# Substitutions in a minibinder against ribosome-binding factor A

The target is ribosome-binding factor A from Bryobacterales.

Target sequence: MDEHRVQRVAEALRDELSELIAYELADPRVSGVSVTDVHVSPDLKIASVRLSLPEDADKKQVLDAMNHAKSFIKRELAIRLDLFRIPELRFEADLSLSANPRLEHLLKRVRKGRPRDGESVTPPPERSEKKPEP

Starting binder sequence: SAAEAAAKYRRELLDLIELLFNLFREPIEGALERIRELIEELRESSDPEERRALIEMIRKTMERIRDNTEYFVTTVTELLEMLAAVQ

Computed backbone of the complex, before any changes:
Amino acid sequence: MDEHRVQRVAEALRDELSELIAYELADPRVSGVSVTDVHVSPDLKIASVRLSLPEDADKKQVLDAMNHAKSFIKRELAIRLDLFRIPELRFEADLSLSANPRLEHLLKRVRKGRPRDGESVTPPPERSEKKPEP
Amino acid sequence: SAAEAAAKYRRELLDLIELLFNLFREPIEGALERIRELIEELRESSDPEERRALIEMIRKTMERIRDNTEYFVTTVTELLEMLAAVQ
């Protein structure tokens, strides 16, 4: 039963944090940031929030902005979730390779762009300045 | 030419492999730092429920290291196979 409660709290936090980050935080430093995972400790005292950052985002600036907004975020979560106590929020950048959008983009390109043998997609961007392709 | 296209693709694969190596290091360092912080909290905790929660968080962090390492090995292996297929 405690496991189900922890799971429900984590899911609710994930949903509401996603909404707050997308629509209620005006700080441009968090533009494009998304929640990839929320893990709540079994005692409901700590919530670890992992954040996927846009390719051009500065990790330190994003985490500083999120920590600066923490009091506002906790107040909004308390209102939206009607919880007596919101777990302590610990924001972290999700630096896992699977959550890296630049890496994902590059992998898609190389998997798709096997040697050109009539493939008609536009040429790979830029790189070809040294040797123009016919 | 076909030779020039193959050479360009080979360089792209090598650049991506190098990027993967560079990106792989930081999540590991971050995870280890988090584990150190959790161990410090555990050293100071006497509440059995709090201690259990801290241990669970350490285990989850170790699972992330394992998963990230598996992703790295699998992806680099794929890129190396693609590189070997390009003459």

All structures and binding outcomes described here are computed predictions, not measurements.

## Pro27→Phe

Pro27, in the binder's first helix, rests against Leu95 in a loop of the target. Replacing it with phenylalanine is predicted to be helpful, and this variant becomes the best design so far. The ring reaches both Leu95 and Ser96 of the target, although the salt bridge from binder Glu12 to target Arg109 and the contact of binder Leu20 with target Leu97 are lost. Broader coverage of the loop probably contributes, and removing a proline may also favor a regular helix.

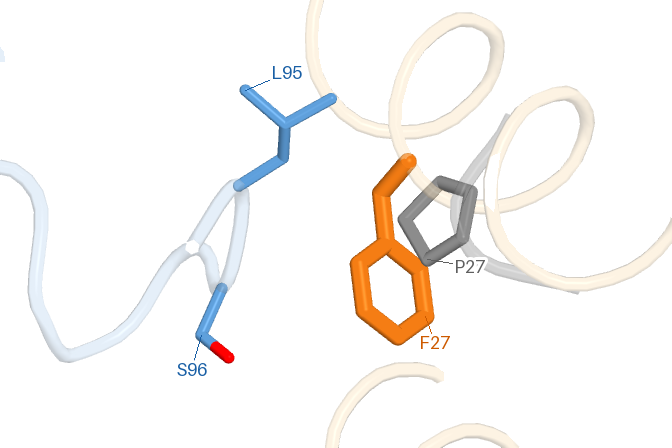
Pro27→Phe beside target Leu95 and Ser96, with the old side chain in gray, the new one in orange and target residues in blue. Here and below, any dashes link polar atoms that lie close in one sampled model; the description keeps to bonds found in a majority of the models.

## Leu19→Asp/Leu54→Glu/Lys60→Leu/Arg64→Glu

Binder Leu19 grazes target Arg102 and Leu106, and Leu54 grazes target Arg90. In the second helix, Lys60 lies against target His39, while Arg64 sits close to the like charge of target Arg50. Predicted affinity is essentially unchanged, and the variant is set aside.

The binder shifts, with Asp19 forming a salt bridge to Arg102 and Glu64 another to Arg50. Leu60 keeps the His39 contact, and Glu54 finds no stable partner. The new charge pairs may be offset by the cost of shedding water, or by binder Arg34 now approaching Arg50.

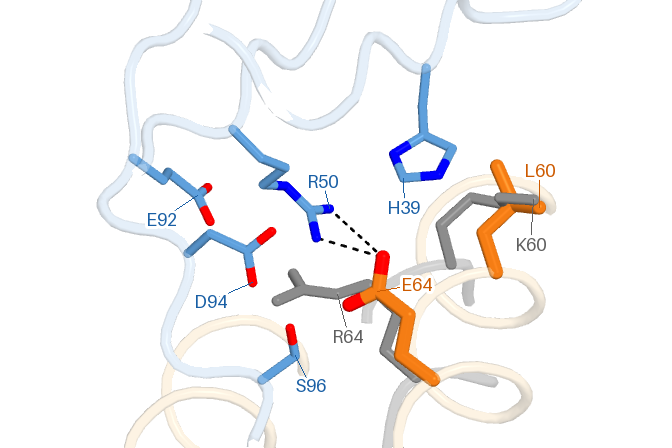
Arg64→Glu and Lys60→Leu with target His39, Arg50, Glu92, Asp94 and Ser96.

## Ala5→Glu/Tyr9→Glu/Leu20→Trp/Arg34→Asp

All four positions belong to the binder's first helix. Ala5 brushes target Pro115, and Tyr9 lies along the target from Val110 to Pro115, hydrogen-bonding to the Val110 backbone. Leu20 touches target Leu103, while Arg34 pairs with target Glu92 near Arg90. The combination is expected to hurt and is discarded.

In the shifted complex, neither new glutamate holds a target contact, and Asp34 faces the like charge of Glu92. Trp20 spreads over target Leu97, Leu103 and Leu107, but binder Leu16 and Leu23 each lose a leucine contact. Losing the tyrosine's interactions and reversing a favorable charge are both plausible costs.

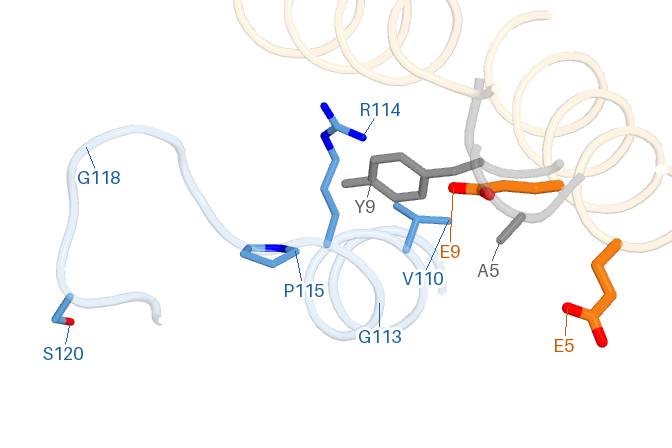
Tyr9→Glu and Ala5→Glu with target Val110, Gly113, Arg114, Pro115, Gly118 and Ser120.

## Glu78→Trp

Glu78, in the binder's second helix, forms a salt bridge with target Arg111. Tryptophan here is predicted to be harmless but offers no advantage, so glutamate stays. The binder repositions, and the indole meets target Val110, Arg111, Pro123 and Pro124. Binder Arg64 gains a hydrogen bond to target Ser96, while Met82 leaves Val110. The added nonpolar contact appears roughly to balance what is surrendered.

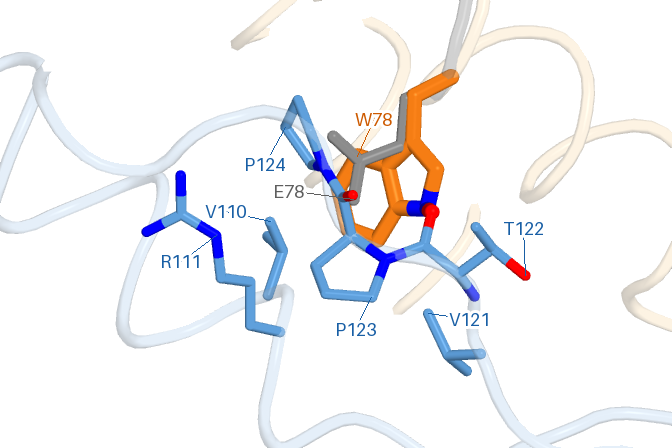
Glu78→Trp, with the old binder superimposed on the new pose, beside target Val110, Arg111 and Val121 to Pro124.

## Gly30→Ser/Met57→Phe

Gly30, in the binder's first helix, has no persistent target contact, while Met57 in the second touches Ile46 on a target strand. The pair yields a predicted gain and is adopted into the best design so far.

Phe57 covers target His39 and Ser41 as well as Ile46, whereas Ser30 only skims target Lys59 and Leu95. A flat, rigid ring plausibly fits this surface better than flexible methionine, though this variant cannot separate its contribution from that of the serine.

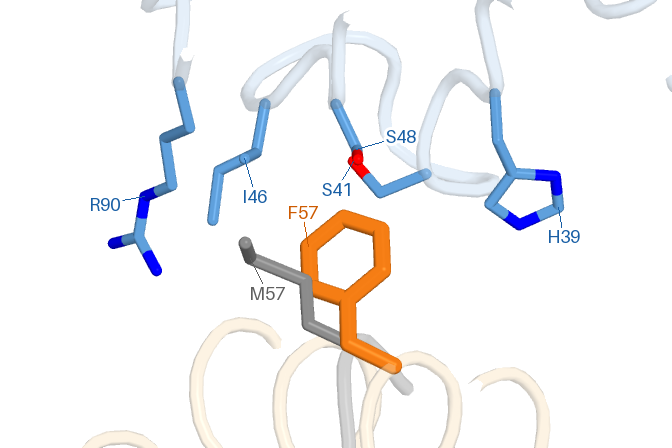
Met57→Phe with target His39, Ser41, Ile46, Ser48 and Arg90.

## Ala5→Phe/Phe27→Trp/Glu56→Lys/Tyr71→Phe

Binder Ala5 now touches target Pro123, and Phe27 covers target Leu95 and Ser96. Glu56 hydrogen-bonds to target His39 and adjoins Pro42, while Tyr71 lies against target Leu97 and Ser98. A large predicted loss follows, and none of these substitutions is kept.

Trp27 and Phe71 retain their predecessors' partners, and Phe5 extends along target Val121 to Pro124. Lys56 still touches His39 but loses the hydrogen bond and the Pro42 contact, and binder Leu23 leaves target Leu103. Removing the acidic partner of His39 may matter, but the contacts do not clearly explain so large a decline.

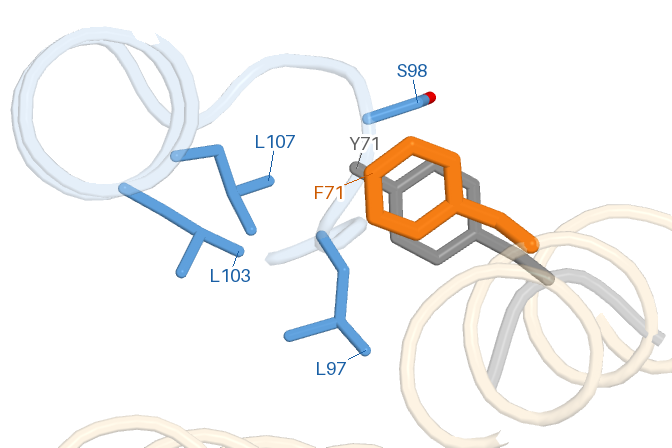
Tyr71→Phe with target Leu97, Ser98, Leu103 and Leu107.

## Leu13→Ile

Leu13, in the binder's first helix, sits against Val110 on a target helix. Isoleucine leaves predicted affinity about where it was and is not retained. It touches Val110 more lightly, while binder Ala6 picks up target Pro123. This position seems to tolerate a change in the branching of its nonpolar side chain.

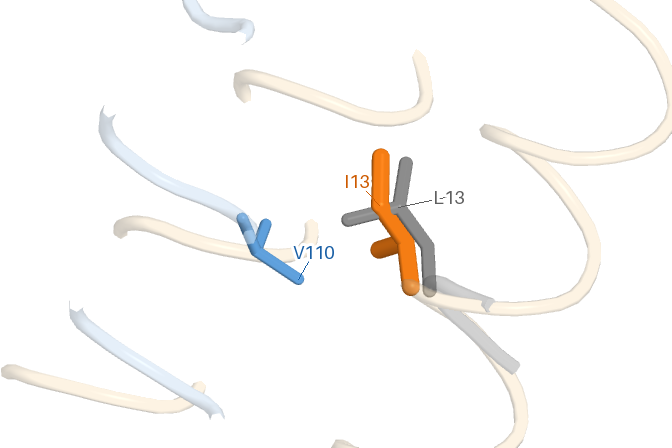
Leu13→Ile beside target Val110.

## Glu12→Gln/Leu19→Val/Glu41→Gly/Glu49→Gln

Binder Glu12 has only a glancing contact with target Arg109, as does Leu19 with target Arg102 and Leu106. Glu41 forms a salt bridge with target Arg90, and Glu49 forms one with target Lys45 while lying near Asp43. Predicted affinity decreases, so the variant is dropped.

Gln12 and Val19 remain marginal, Gly41 has no lasting contact, and Gln49 merely brushes Asp43 and Lys45. The vanished salt bridges offer a likely explanation, and glycine may also loosen the binder's first helix.

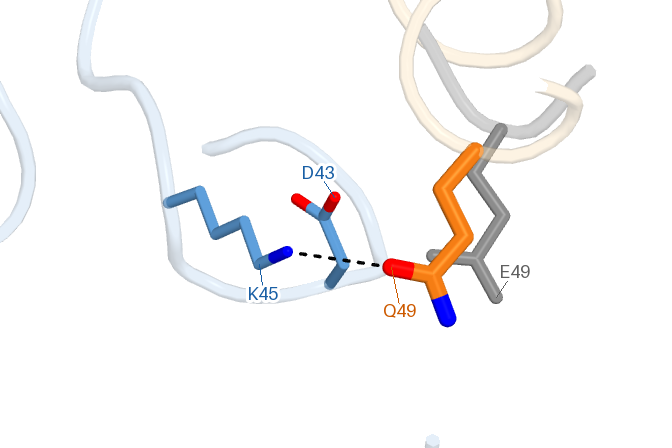
Glu49→Gln with target Asp43 and Lys45.

## Glu41→Arg/Phe72→Trp

Binder Glu41 pairs with target Arg90, and Phe72, in the second helix, contacts target Leu97. Changing both is predicted to be harmful, and the best design so far stands.

Arg41 places a positive charge beside Arg90, while the larger Trp72 finds no partner beyond Leu97. Binder Glu56 also loses its hydrogen bond to target His39, and Phe57 loses target Ile46. This result and the preceding one are consistent with a preference for an acid at position 41, although neither tests it alone.

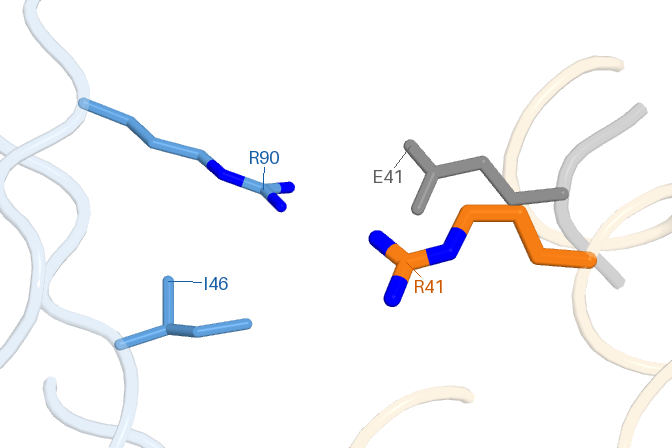
Glu41→Arg with target Ile46 and Arg90.

## Tyr9→Phe/Leu19→Ile

Binder Tyr9 hydrogen-bonds to the backbone of target Val110 and contacts that residue along with Gly113, Val121 and Pro124. Leu19 sits loosely by target Arg102 and Leu106. The substitutions are predicted to be neutral and are not carried forward.

Phe9 gives up the hydrogen bond and Pro124 but keeps the other contacts, and Ile19 remains peripheral. Binder Met82 moves from Val110 to target Arg111. The tyrosine hydroxyl therefore appears dispensable while the ring remains.

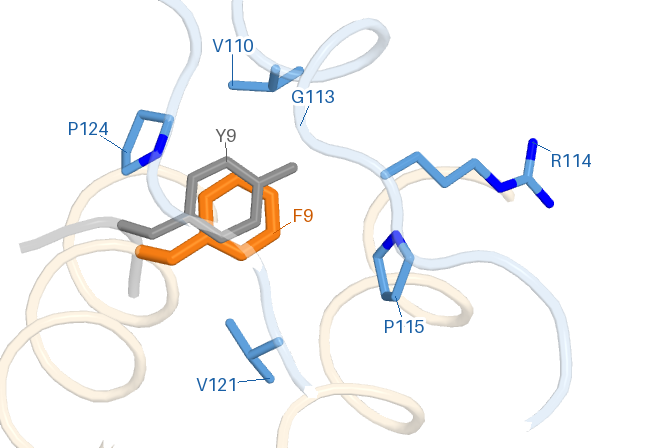
Tyr9→Phe with target Val110, Gly113, Arg114, Pro115, Val121 and Pro124.

## Phe57→Ser/Phe72→Ile

Binder Phe57 covers target His39, Ser41 and Ile46, and Phe72 rests on target Leu97. Exchanging both rings for smaller side chains brings a predicted loss, so both phenylalanines stay.

Ser57 makes no consistent contact, and Ile72 scarcely reaches Leu97. The hydrogen bond from binder Glu56 to His39 also disappears. Reduced nonpolar coverage is the probable cause, and the new contact of binder Tyr71 with target Leu103 seems unable to compensate.

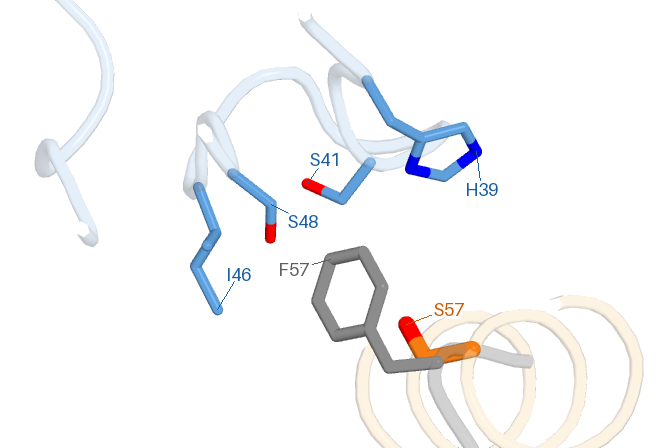
Phe57→Ser with target His39, Ser41, Ile46 and Ser48.

## Ala5→Val/Glu12→Asp/Lys60→Tyr/Arg64→Gln

Binder Ala5 touches target Pro123, and Glu12 grazes target Arg109. Lys60 lies against target His39, while Arg64 presses on the similarly charged target Arg50. Predicted affinity increases, making this variant the best design so far.

Tyr60 hydrogen-bonds to target Asp37 and lies across His39 and Arg50, and neutral Gln64 only brushes Arg50 and target Ser96. Val5 and Asp12 have no steady partners. The benefit may come from the tyrosine's fit to the strands, together with less positive charge near Arg50. Charge relief is not clearly sufficient, since the earlier variant containing Leu60 and Glu64 gave no predicted gain.

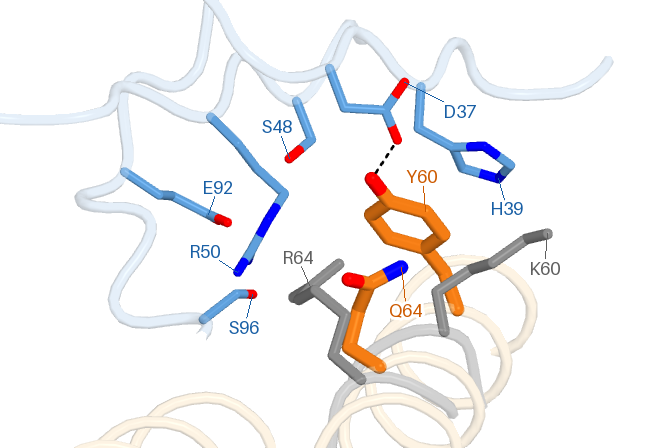
Lys60→Tyr and Arg64→Gln with target Asp37, His39, Ser48, Arg50, Glu92 and Ser96.

## Leu19→Glu/Leu20→Val/Glu56→Arg/Asn68→Ser

Binder Leu19 now contacts target Arg102, and Leu20 contacts target Leu103. Glu56 hydrogen-bonds to target His39 beside Pro42, while Asn68 hydrogen-bonds to target Ser96 and the Leu97 backbone. This set is expected to hurt severely and is rejected.

Glu19 gains a salt bridge with Arg102, and Val20 keeps Leu103. However, Arg56 retains only Pro42, and the shorter Ser68 loses the hydrogen bonds to the loop. These polar losses probably outweigh the new charge pair.

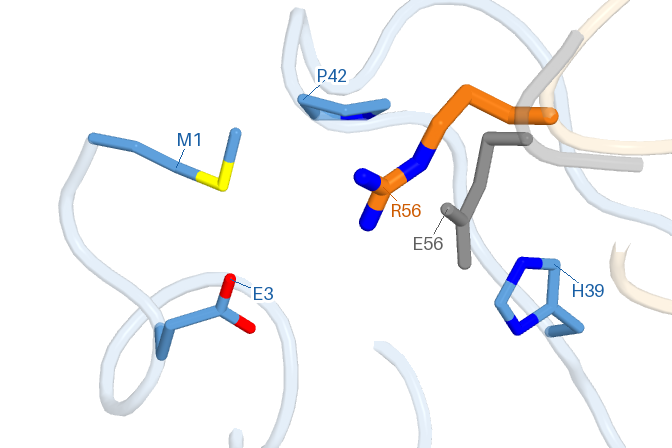
Glu56→Arg with target Met1, Glu3, His39 and Pro42.

## Tyr9→Arg

Binder Tyr9 hydrogen-bonds to the backbone of target Val110 and contacts Val110, Gly113, Arg114 and Pro115. With arginine, no appreciable change in affinity is predicted, and tyrosine is kept. Arg9 preserves the hydrogen bond but otherwise lies only against Arg114, while binder Met82 trades Val110 for target Arg111. Either a ring or a long hydrogen-bond donor thus seems adequate here. The glutamate tried earlier offers neither.

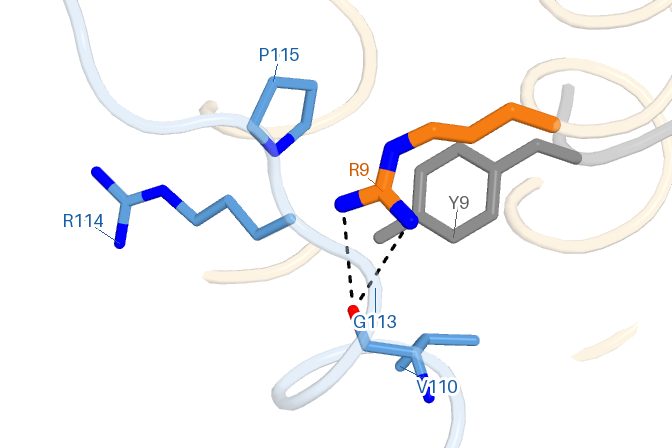
Tyr9→Arg with target Val110, Gly113, Arg114 and Pro115.

## Leu19→Gln/Leu20→Phe/Arg34→Ser/Tyr60→Lys

Binder Leu19 and Leu20 touch target Arg102 and Leu103, respectively. Arg34 pairs with target Glu92 near Arg50, and Tyr60 hydrogen-bonds to target Asp37 while covering His39 and Arg50. Predicted affinity decreases sharply, and the variant is abandoned.

The binder shifts, with Phe20 reaching target Leu97, Leu103 and Leu107, and Gln19 skimming Leu103 and Leu106. Ser34 loses the salt bridge, and Lys60 keeps only His39. Binder Gln64 gains a hydrogen bond to Arg50, but Glu56 and Phe57 both lose contacts. A weakened hold on the strands is a likely cause, although the bulkier residue at position 20 could also displace the binder.

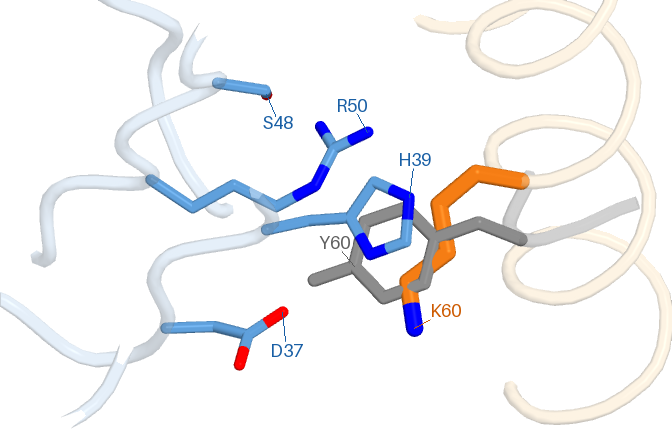
Tyr60→Lys with target Asp37, His39, Ser48 and Arg50.

## Phe57→Asn

Binder Phe57 spans target His39, Ser41, Ile46 and Ser48. Asparagine is predicted to be strongly harmful and is not adopted. It hydrogen-bonds to Ser48 but leaves the rest of the patch uncovered. Farther away, binder Leu19 loses target Arg102, and Arg34 sits less closely against target Glu92. Because this substitution is made alone, it supports the inference that position 57 needs a broad nonpolar surface, for which a hydrogen bond is a poor replacement.

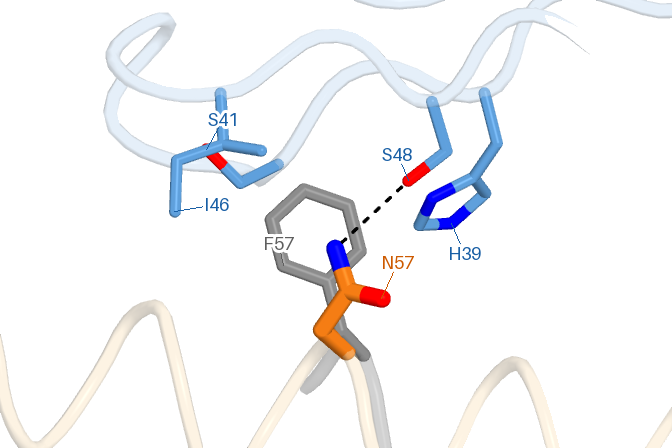
Phe57→Asn with target His39, Ser41, Ile46 and Ser48.

## Asn68→Ala

Asn68, in the binder's second helix, hydrogen-bonds to target Ser96 and the Leu97 backbone. Alanine produces a predicted loss, so asparagine remains. The methyl group only grazes Leu97 and cannot form hydrogen bonds, and a new contact between binder Val86 and target Pro115 apparently does not make up the difference. Together with the serine variant, this suggests that the loop needs a polar side chain with sufficient reach.

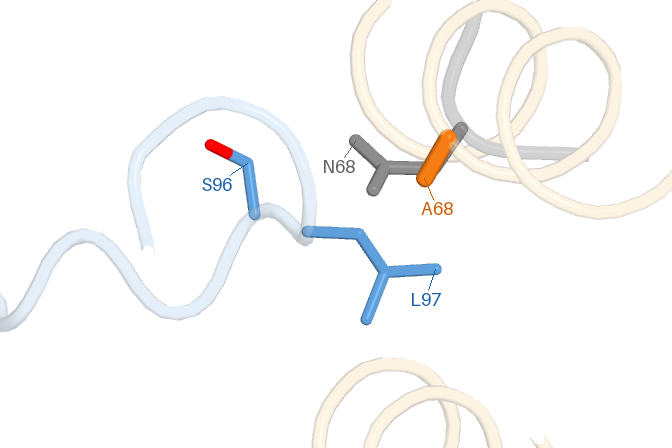
Asn68→Ala with target Ser96 and Leu97.

## Gln64→Tyr

Binder Gln64 lightly touches target Arg50 and Ser96. Tyrosine is expected neither to help nor to hurt, and glutamine is retained. The new side chain lies against target Arg50 and Asp94 and hydrogen-bonds to Asp94 and the Leu95 backbone, while binder Tyr60 gains a hydrogen bond to Arg50. However, binder Asn68 loses its hydrogen bond to Ser96, and Phe24 loses target Leu97. Gains at one end of the loop may simply cancel losses at the other.

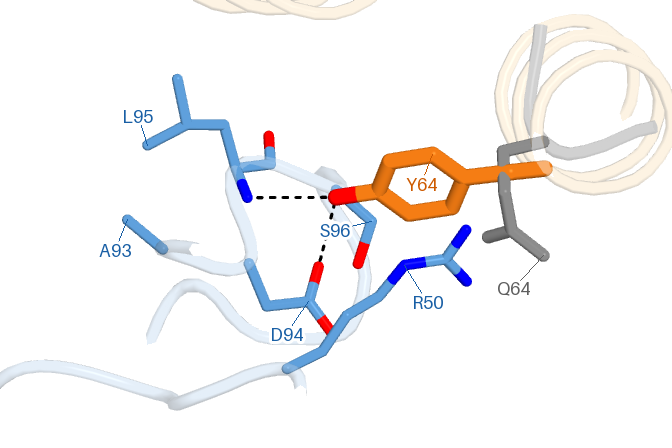
Gln64→Tyr with target Arg50, Ala93, Asp94, Leu95 and Ser96.

## The resulting design

The best design overall carries Ala5→Val/Glu12→Asp/Pro27→Phe/Gly30→Ser/Met57→Phe/Lys60→Tyr/Arg64→Gln. Its predicted binding is far better than that of the starting design, and its interface is modelled with confidence.

Final binder sequence: SAAEVAAKYRRDLLDLIELLFNLFREFIESALERIRELIEELRESSDPEERRALIEFIRYTMEQIRDNTEYFVTTVTELLEMLAAVQ

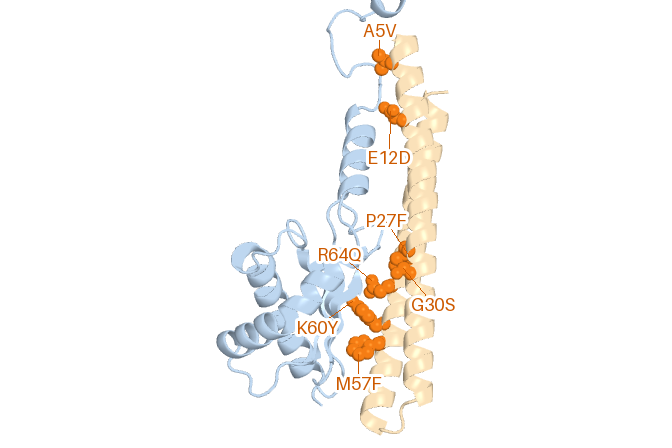
The whole final complex, with the target in pale blue, the binder in pale orange and side chains that differ from the start as orange spheres.

## What the predictions favor

On the target's strands, the predictions favor aromatic coverage. The clearest case is binder Phe57 over His39, Ser41, Ile46 and Ser48. Tyr60 beside target Asp37 and Arg50 also appears favorable, although it is only tested in combinations. Along the target loop from Leu95 to Ser98, the preferred binder residues are phenylalanine at 27 and asparagine at 68, with aromatic rings retained at 24, 71 and 72.

Against the target helix bearing Leu103, Leu106, Leu107 and Val110, the design keeps aliphatic residues at binder positions 13, 16, 20, 23, 79 and 82, most of them never varied. Positions 9, 13, 64 and 78 accept alternatives without predicted benefit. Evidence from combined substitutions supports keeping binder Glu56 by target His39, Arg34 by Glu92, Glu41 by Arg90 and Glu49 by Lys45.

The predictions argue against small polar residues at binder position 57, shorter side chains at 68 and, less directly, charge reversals at 34, 41 and 56. Added salt bridges or bulk bring no dependable predicted gain, especially when existing contacts are lost in exchange.